# Reading an Interface on YbeY, One Change at a Time

The target was the endoribonuclease YbeY from Actinomycetota, a member of a conserved bacterial family of metal-dependent ribonucleases. The binder was a minibinder of 74 residues.

Target sequence: MMAVFVADEQSDVPVDTDRLSSLTSFVLAEQRVPSSMEVSVMAVDTATIHELNRTHMDSDKPTDVLAFPLDAPGEATDAPSILGDVVLCPAVAEAQAAEHGKTTQAEMDLLVVHGLLHLLGHDHAEDEERRIMFGLTDELLAGFAAAGVTEGSS

Starting binder sequence: QRKKKSSSVFDFLVRRFAKRMGLDEDDTEEIVELYNQLRPSNTLRTLYEAYNEAKKDGDGKQFLDLLKELVENQ

Here is the predicted structure of the unmutated complex.
């Protein structure tokens, strides 16, 4: 069993890395991603995600989560298969959670799922794509909660 | 092999490209060093474009050569 790596590279907001690892594994399994494909989720501070956003994106996307895809699921490769990496900013998630009346953890869960769906080729640039992606996000979060993948599914 | 605090995420992401291209540890360390020499002009977009070009040919040495050219031409 490989290949989910979660790292907390900031100290502004407490992050439950075990929960995020479980959520990531759940999403990948539900999306039928081969368990041999590597994925990381990294929590970073605001300055870091701003610099990542500046050096990578050429659009007006919010700087709360970024996705860095490498391989599509099921592509044959001679080297280690890497789906990609998700980078989120817990400080931004905390601010957004407060505005939306959510817990910070609920907002971080949502951002991780969105990042993973971006790695899988989902987009929300058009209304239909957005509806599909958000609907799938809701289903995955509800499934994670119902499955009780973590003992503290709150 | 310790990573510097504020650049460790960039270092990790850069190493993912090298790992995906099947490069050995010596070449991977060279990729990381070359990427760090692209600062302050470094862009993950530029790295990503070089990676995608090398990926089409399946040639990890081409990826390394592209980065060497970028560093030498800045």
């Amino acid at each position: 069993m490989m290949a989910v790596f979660v790292a907390d590279e900031q100290s502004d907001v407490p992050v439950d890395t075990d929960r995020l690892s479980s959520l990531t594994s759940f999403v990948l399994a539900e999306q039928r991603v081969p368990s041999s494909m590597e994925v990381s989720v990294m929590a970073v501070d605001t300055a870091t995600i701003h610099e990542l956003n500046r050096t990578h994106m050429d659009s007006d996307k919010p700087t709360d989560v970024l996705a860095f895809p490498l391989d599509a699921p099921g592509e044959a490769t001679d080297a280690p298969s890497i789906l990609g990496d998700v980078v989120l900013c817990p400080a931004v998630a905390e601010a957004q959670a407060a505005e939306h009346g959510k817990t910070t953890q609920a907002e971080m869960d949502l951002l991780v799922v969105h990042g993973l769906l971006h790695l899988l080729g989902h987009d929300h640039a058009e209304d239909e794509e957005r509806r599909i992606m958000f609907g799938l996000t809701d289903e995955l979060l509800a499934g994670f909660a119902a499955a009780g993948v973590t003992e503290g599914s709150s | 092999q310790r990573k510097k605090k504020s650049s460790s995420v960039f270092d990790f992401l850069v190493r993912r490209f090298a790992k995906r291209m099947g490069l050995d540890e010596d070449d991977t360390e060279e990729i990381v060093e070359l990427y760090n020499q692209l600062r302050p002009s470094n862009t993950l977009r530029t790295l990503y474009e070089a990676y995608n070009e090398a990926k089409k040919d399946g040639d990890g040495k081409q990826f390394l050569d592209l980065l060497k050219e970028l560093v030498e031409n800045q």

Every verdict on binding below comes from a score computed on a predicted interface, and the structures are models too; nothing here was measured.

## The site and the starting contacts

The binder met the target mainly through two helices. On helix 1, Val9, Phe10, Phe12, Leu13 and Phe17 supplied nonpolar contacts, while Arg16, Lys19 and Arg20 faced acidic target residues: Glu38, Asp85 and Asp71. On helix 3, Leu44, Arg45, Tyr48, Tyr51 and Lys55 lay along the target stretches Thr55 to His56 and Phe68 to Glu75. The site is therefore mixed, with greasy patches around Met42 and Leu70 and negative charge close by.

## The Met42 patch and the charged flank of helix 1

The first mutant carried F12M. Phe12, in helix 1, had packed against the target's Ser40 and Met42. The change was predicted to bind much more weakly, and the starting design remained the current lead. The model no longer placed the binder reliably, so there were no new contacts to read. One likely factor is the loss of the aromatic ring, since methionine is also nonpolar.

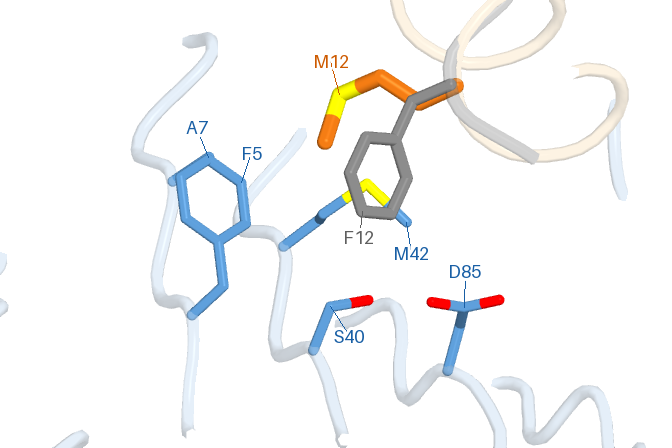
Close-up of F12M, with the old side chain in gray, the new one in orange and target residues, including Ser40 and Met42, in blue. Throughout, dashed lines are the polar contacts of just the one model drawn; a bond that most other predictions lack is treated as absent in the text.

The next mutant combined V9W and R20N, both in helix 1. Val9 had touched target residues Glu9, Met42, Val44 and Thr48; Arg20 had formed a salt bridge with Asp71 and packed on Asp71 and Thr77. Together the changes underperformed the current lead in silico, and neither was kept. The pose shifted: Trp9 held Glu9 and Met42 and reached Val87, but lost Val44 and Thr48, while Asn20 moved to Pro80 and Ile82. Uncharged asparagine cannot replace the salt bridge to Asp71, which may have contributed, though the two effects cannot be separated.

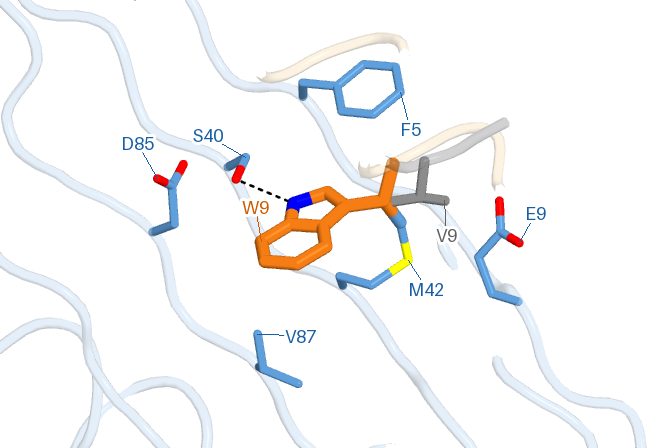
Close-up of V9W near the target's Glu9, Met42 and Val87, with the old binder laid onto the new pose.

R16F came next. Arg16 had bridged two acidic target residues, Glu38 and Asp85, and had packed on Ile82. The phenylalanine mutant was expected to have greatly reduced affinity, so Arg16 stayed. The binder adopted a different pose, in which Phe16 packed on the target's Glu9, Met42 and Thr48. Phenylalanine carries no charge, so the loss of both salt bridges is a plausible reason.

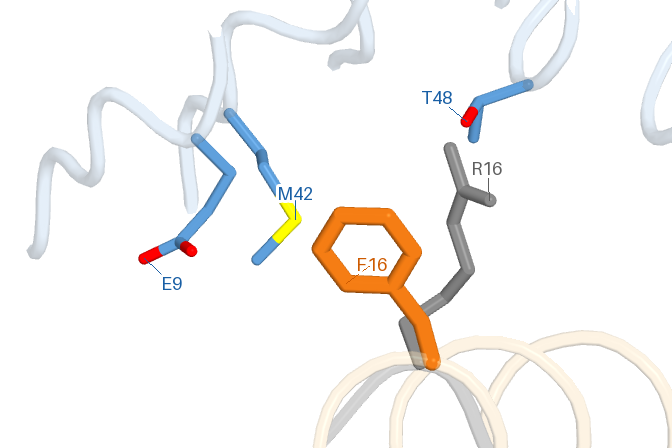
Close-up of R16F near the target's Glu9, Met42 and Thr48, with the old binder laid onto the new pose.

## The loop before helix 3 and the helix's first residues

S41P changed a loop residue just ahead of helix 3. Ser41 had made no lasting contact with the target. The mutant was predicted to bind more tightly and became the current lead, carrying Pro41 forward. Pro41 packed on the target's Arg54, and the binder's Phe10 gained a contact with Thr55. Proline's larger nonpolar side chain may have added useful surface here.

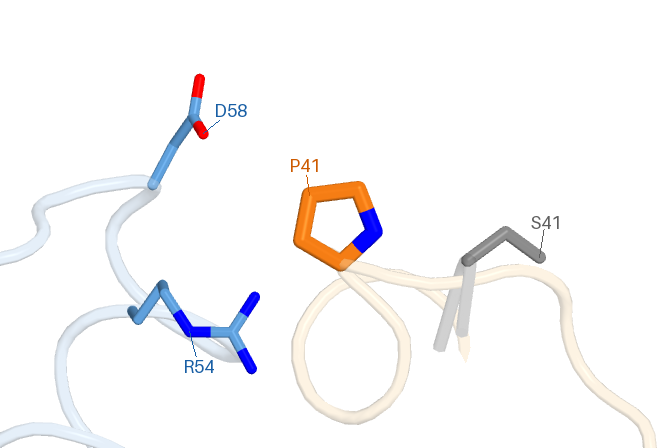
Close-up of S41P near the target's Arg54 and Asp58, with the old binder laid onto the new pose.

Another mutant joined K4P to F12M. Lys4, in the loop before helix 1, had no steady target contact; Phe12 packed on target residues Phe5, Ser40 and Met42. Predicted binding was sharply reduced, and the current lead stood. Again the model gave no dependable placement for either new residue. The result resembles that of F12M alone, which may account for much of it, but this pair does not show what K4P did.

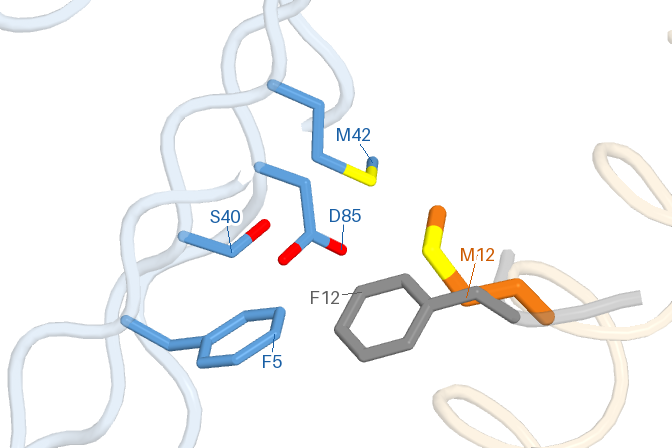
Close-up of F12M beside the target's Phe5, Ser40 and Met42, with the variant laid onto the earlier design's pose.

K3H and P41I were then made together. Lys3 had no steady contact with the target, whereas Pro41 packed on Arg54. The double mutant was predicted to bind far worse, leaving Lys3 and Pro41 in place. No trustworthy pose emerged. The contacts do not explain the drop, and it cannot be assigned to either change.

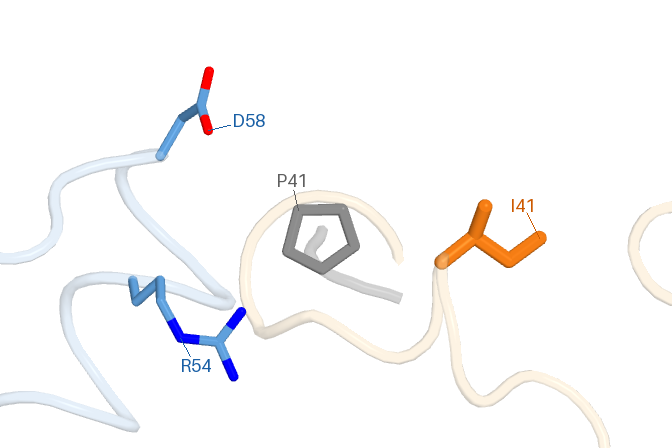
Close-up of P41I near the target's Arg54 and Asp58, with the variant laid onto the earlier design's pose.

R45Y fell near the start of helix 3. Arg45 had paired backbone to backbone with the target's Thr55 and packed on His56. This mutant strongly underperformed in silico, and Arg45 was retained. Tyr45 packed on both Thr55 and His56, but the backbone pairing was gone and the pose shifted. At the other helix, Val9 lost Val44 and Phe10 lost Glu51, while the hydrogen bond to target Glu9 passed from Ser8 to Ser7. The lost backbone bond may have mattered more than the added aromatic surface.

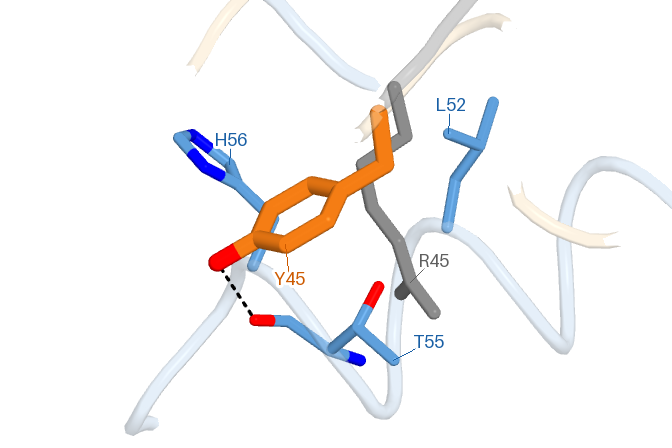
Close-up of R45Y near the target's Leu52, Thr55 and His56, with the old binder laid onto the new pose.

L44I changed the neighboring residue. Leu44 had also paired with Thr55 through the backbone, and its side chain packed on Thr55 and His56. The isoleucine mutant outperformed its parent in silico and became the current lead, now with Pro41 and Ile44. Ile44 kept all of those contacts and added the target's Phe68. Because the two side chains are equally nonpolar and similar in size, the extra contact is a reasonable, if partial, explanation.

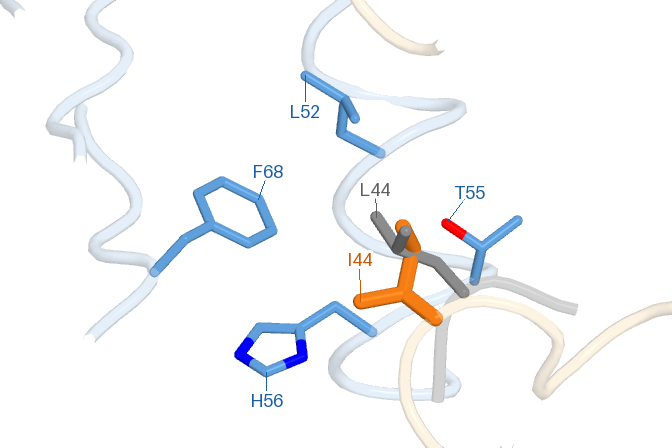
Close-up of L44I near the target's Thr55, His56 and Phe68.

## The Leu70 patch and its charged rim

F17M altered a helix 1 residue that packed on the target's Leu70. The change was expected to reduce affinity greatly and was not adopted. Met17 still packed on Leu70, so the local contact alone does not explain the fall. Elsewhere, Leu13 lost Phe68, Arg16 no longer packed on Asp85 and Lys19 lost its salt bridge with Glu38. Arg20 gained Ile82, Tyr48 gained Leu70, and Tyr51 formed a hydrogen bond with Asp71. The lost charge pair may have been part of the cost.

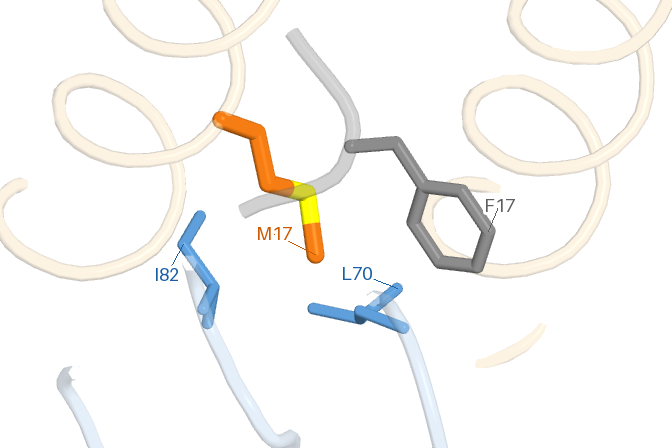
Close-up of F17M near the target's Leu70 and Ile82.

K19Y came next on the same helix. Lys19 had formed a salt bridge with the target's Glu38 and packed on Pro80 and Ile82. Predicted binding was essentially unchanged, and the current lead kept Lys19. Tyr19 made a hydrogen bond to Glu38 and packed on Glu38, Pro80 and Ile82. Tyrosine is both polar and aromatic, which may let it stand in for lysine here, although Tyr51 lost its hydrogen bond to the backbone of Leu70.

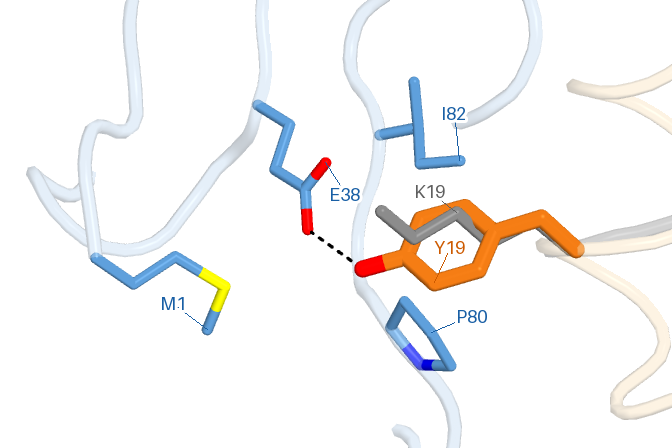
Close-up of K19Y near the target's Glu38, Pro80 and Ile82.

F17I and K55M were introduced as a pair. Phe17 packed on the target's Leu70; Lys55, in helix 3, had a hydrogen bond to the backbone of Leu70 and a salt bridge with Asp71. The mutant was predicted to bind worse, and both original residues stayed. Ile17 made only slight contact with Leu70, and Met55 had no lasting contact at all. Tyr48 also exchanged His56 and the backbone of Pro69 for Leu70, while Arg45 gained packing on His56. Methionine cannot form lysine's salt bridge, a likely contributor, but the pair leaves the shares unknown.

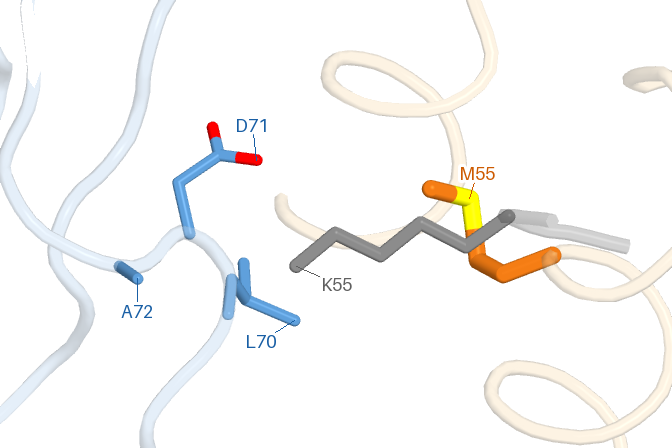
Close-up of K55M near the target's Leu70 and Asp71.

F17W placed a larger aromatic residue at the same helix 1 position, where phenylalanine had packed on Leu70. It, too, was predicted to bind more weakly, and Phe17 remained. Trp17 touched both Phe68 and Leu70, but the pose shifted. Arg16 lost its packing on Asp85, Lys19 lost Ile82, and Ile44 lost its backbone bond with Thr55; Phe10 gained Thr48 and Ile44 gained Leu52. The bulk of tryptophan may have disturbed these surroundings.

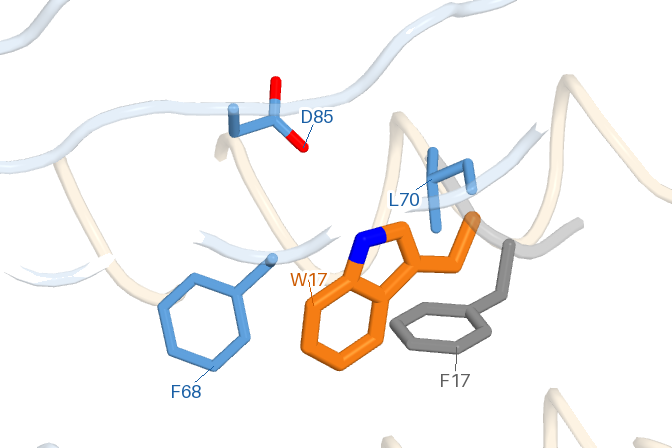
Close-up of F17W near the target's Phe68, Leu70 and Asp85.

## Helix 1, from the Glu9 end to Leu70

V9E put an acid where Val9 had packed on the target's Glu9, Met42, Val44 and Thr48. Predicted binding was reduced by a wide margin, so Val9 was kept. The model found no convincing placement for the new side chain. A negative charge beside the target's own Glu9, and among nonpolar neighbors, is a likely source of trouble.

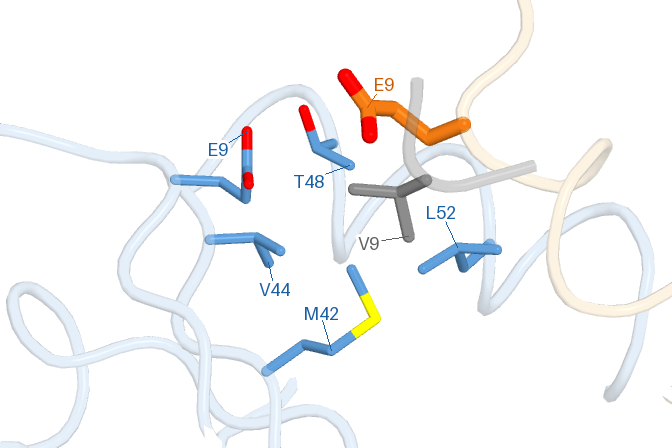
Close-up of V9E near the target's Glu9, Met42, Val44 and Thr48, with the variant laid onto the earlier design's pose.

R20W replaced the arginine that packed on, and formed a salt bridge with, the target's Asp71. The tryptophan mutant was predicted to bind much more weakly, and Arg20 stayed. No reliable pose was available to compare. Tryptophan is large but uncharged, so it could not have kept the pairing with Asp71.

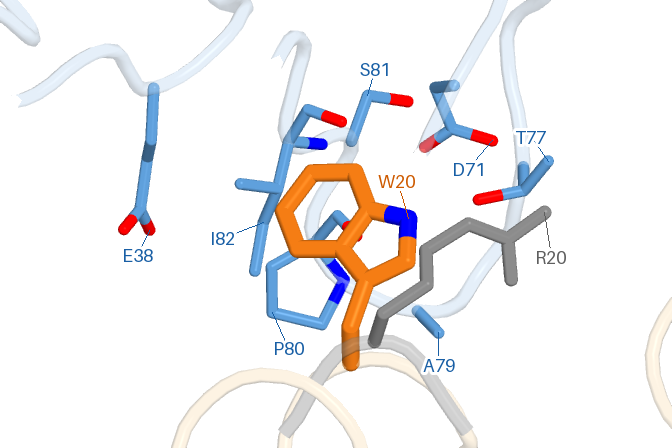
Close-up of R20W near the target's Asp71, Thr77 and Pro80, with the variant laid onto the earlier design's pose.

F17V returned to the Leu70 contact, this time with a smaller nonpolar side chain in place of phenylalanine. The mutant performed about as well in silico as the current lead, which was left as it was. Val17 touched Leu70 only lightly. Tyr48 lost both His56 and its hydrogen bond to the backbone of Pro69, while Arg45 gained packing on His56. These contacts do not make clear why the prediction held steady.

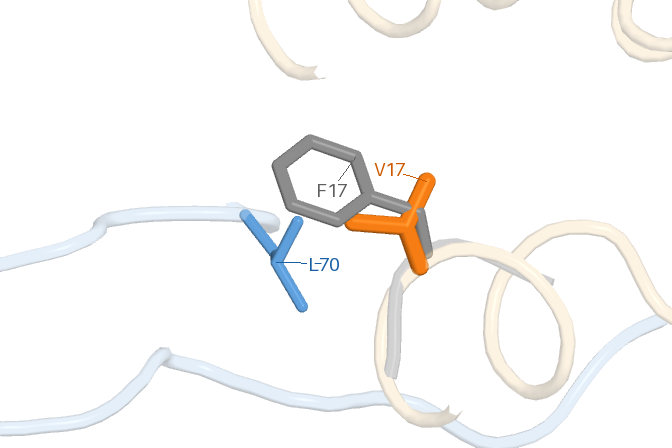
Close-up of F17V near the target's Leu70.

## The Glu9 corner, Met42 and the far side of Leu70

S8R and Y51F were made together, one in each helix. Ser8 had made only marginal contact with the target's Glu9; Tyr51 packed on Leu70 and formed a hydrogen bond to its backbone. The double mutant was expected to enhance affinity and became the current lead, carrying Arg8 and Phe51 forward. Arg8 formed a salt bridge with Glu9, Phe51 kept its packing on Leu70 without the hydrogen bond, and Ser6 gained Thr48. Opposite charges at Glu9 offer a plausible reason, but the pair does not reveal how much each change gave.

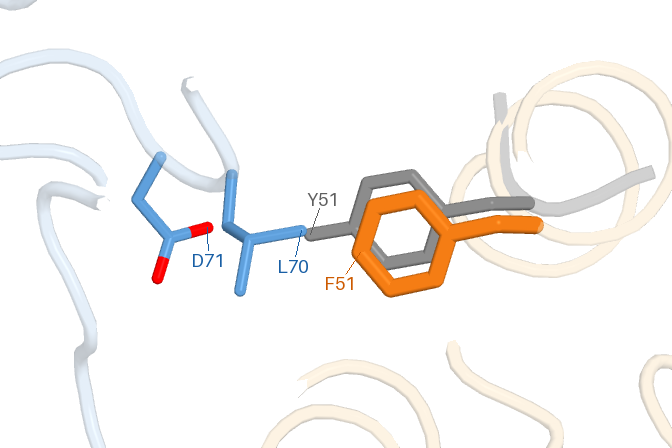
Close-up of Y51F near the target's Leu70 and Asp71.

F12E revisited the residue packed on the target's Ser40 and Met42. The glutamate mutant was predicted to bind far more weakly, and Phe12 was retained. Glu12 only grazed Met42. Val9 also lost Met42, Phe10 traded Thr55 for His56, and Ile44 lost its backbone bond with Thr55, although Thr43 gained a hydrogen bond to His56. A charged side chain is probably a poor partner for nonpolar Met42.

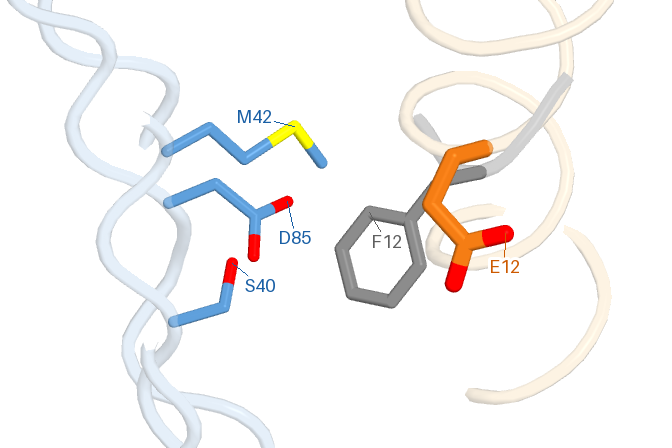
Close-up of F12E near the target's Ser40 and Met42.

S6G removed the side chain of a residue at the start of helix 1. Ser6 had packed on the target's Thr48 and formed a hydrogen bond to Glu51. Predicted binding was about the same, and the current lead kept Ser6. Gly6 made only faint contact with Thr48. The lost serine contacts seem to have carried little weight in the prediction.

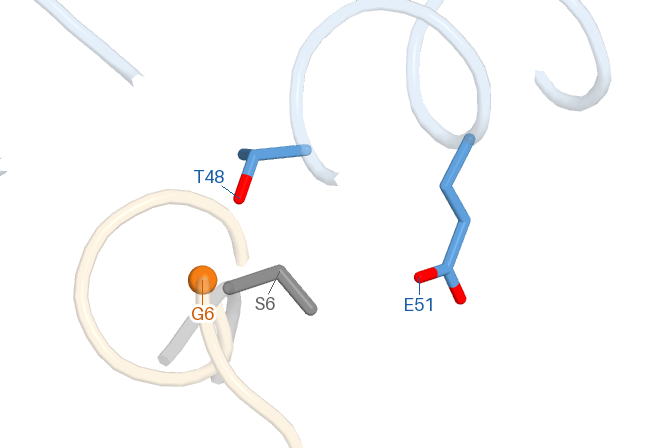
Close-up of S6G near the target's Thr48 and Glu51.

## The complete interface

The best design overall was the lead that carried S8R, S41P, L44I and Y51F. It was predicted to bind far better than the starting design, with a confidently modelled interface.

Final binder sequence: QRKKKSSRVFDFLVRRFAKRMGLDEDDTEEIVELYNQLRPPNTIRTLYEAFNEAKKDGDGKQFLDLLKELVENQ

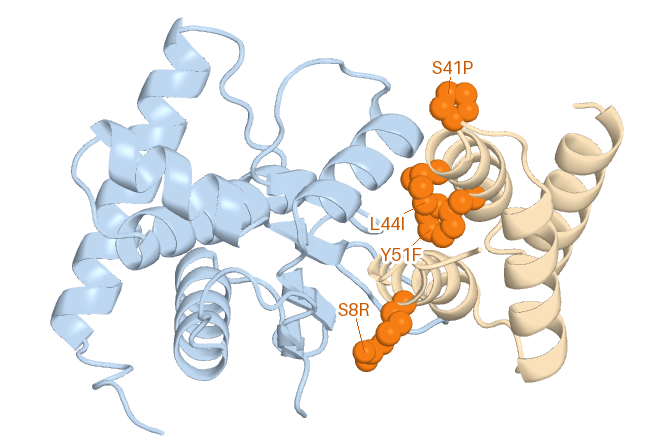
The whole final complex, with the target in pale blue, the binder in pale orange and the side chains that differ from the start shown as orange spheres.

## What this target wants from a binder

The predictions favor a nonpolar core flanked by positive charge. At the Met42 patch, position 12 calls for phenylalanine: methionine fared badly both alone and alongside K4P, and glutamate also failed. Position 9 suits valine. Glutamate was strongly disfavored there, while tryptophan was tested only together with R20N, so its own effect remains uncertain.

The acidic rim calls for basic side chains. Arg16 met Glu38 and Asp85, and Arg20 met Asp71; an uncharged aromatic residue at either position was heavily penalized. Position 19 was more tolerant, accepting lysine or tyrosine near Glu38. Lys55 looks useful beside Leu70 and Asp71, but it was replaced only in company with F17I.

Near Thr55, the predictions favor isoleucine at 44 and arginine at 45, with backbone pairing preserved. Proline did better than serine at 41; isoleucine there was tried only with K3H. Arg8 and Phe51 are a favorable pair whose separate merits are unknown, and position 6 accepted serine or glycine.

Position 17 resists a simple rule. Phenylalanine and valine scored alike, whereas methionine and tryptophan did worse, so neither size nor contact with Leu70 is a sufficient guide. The chief things to avoid are acids against the Met42 patch, loss of the arginines facing acidic residues, and changes that gain a local contact while shifting the whole pose.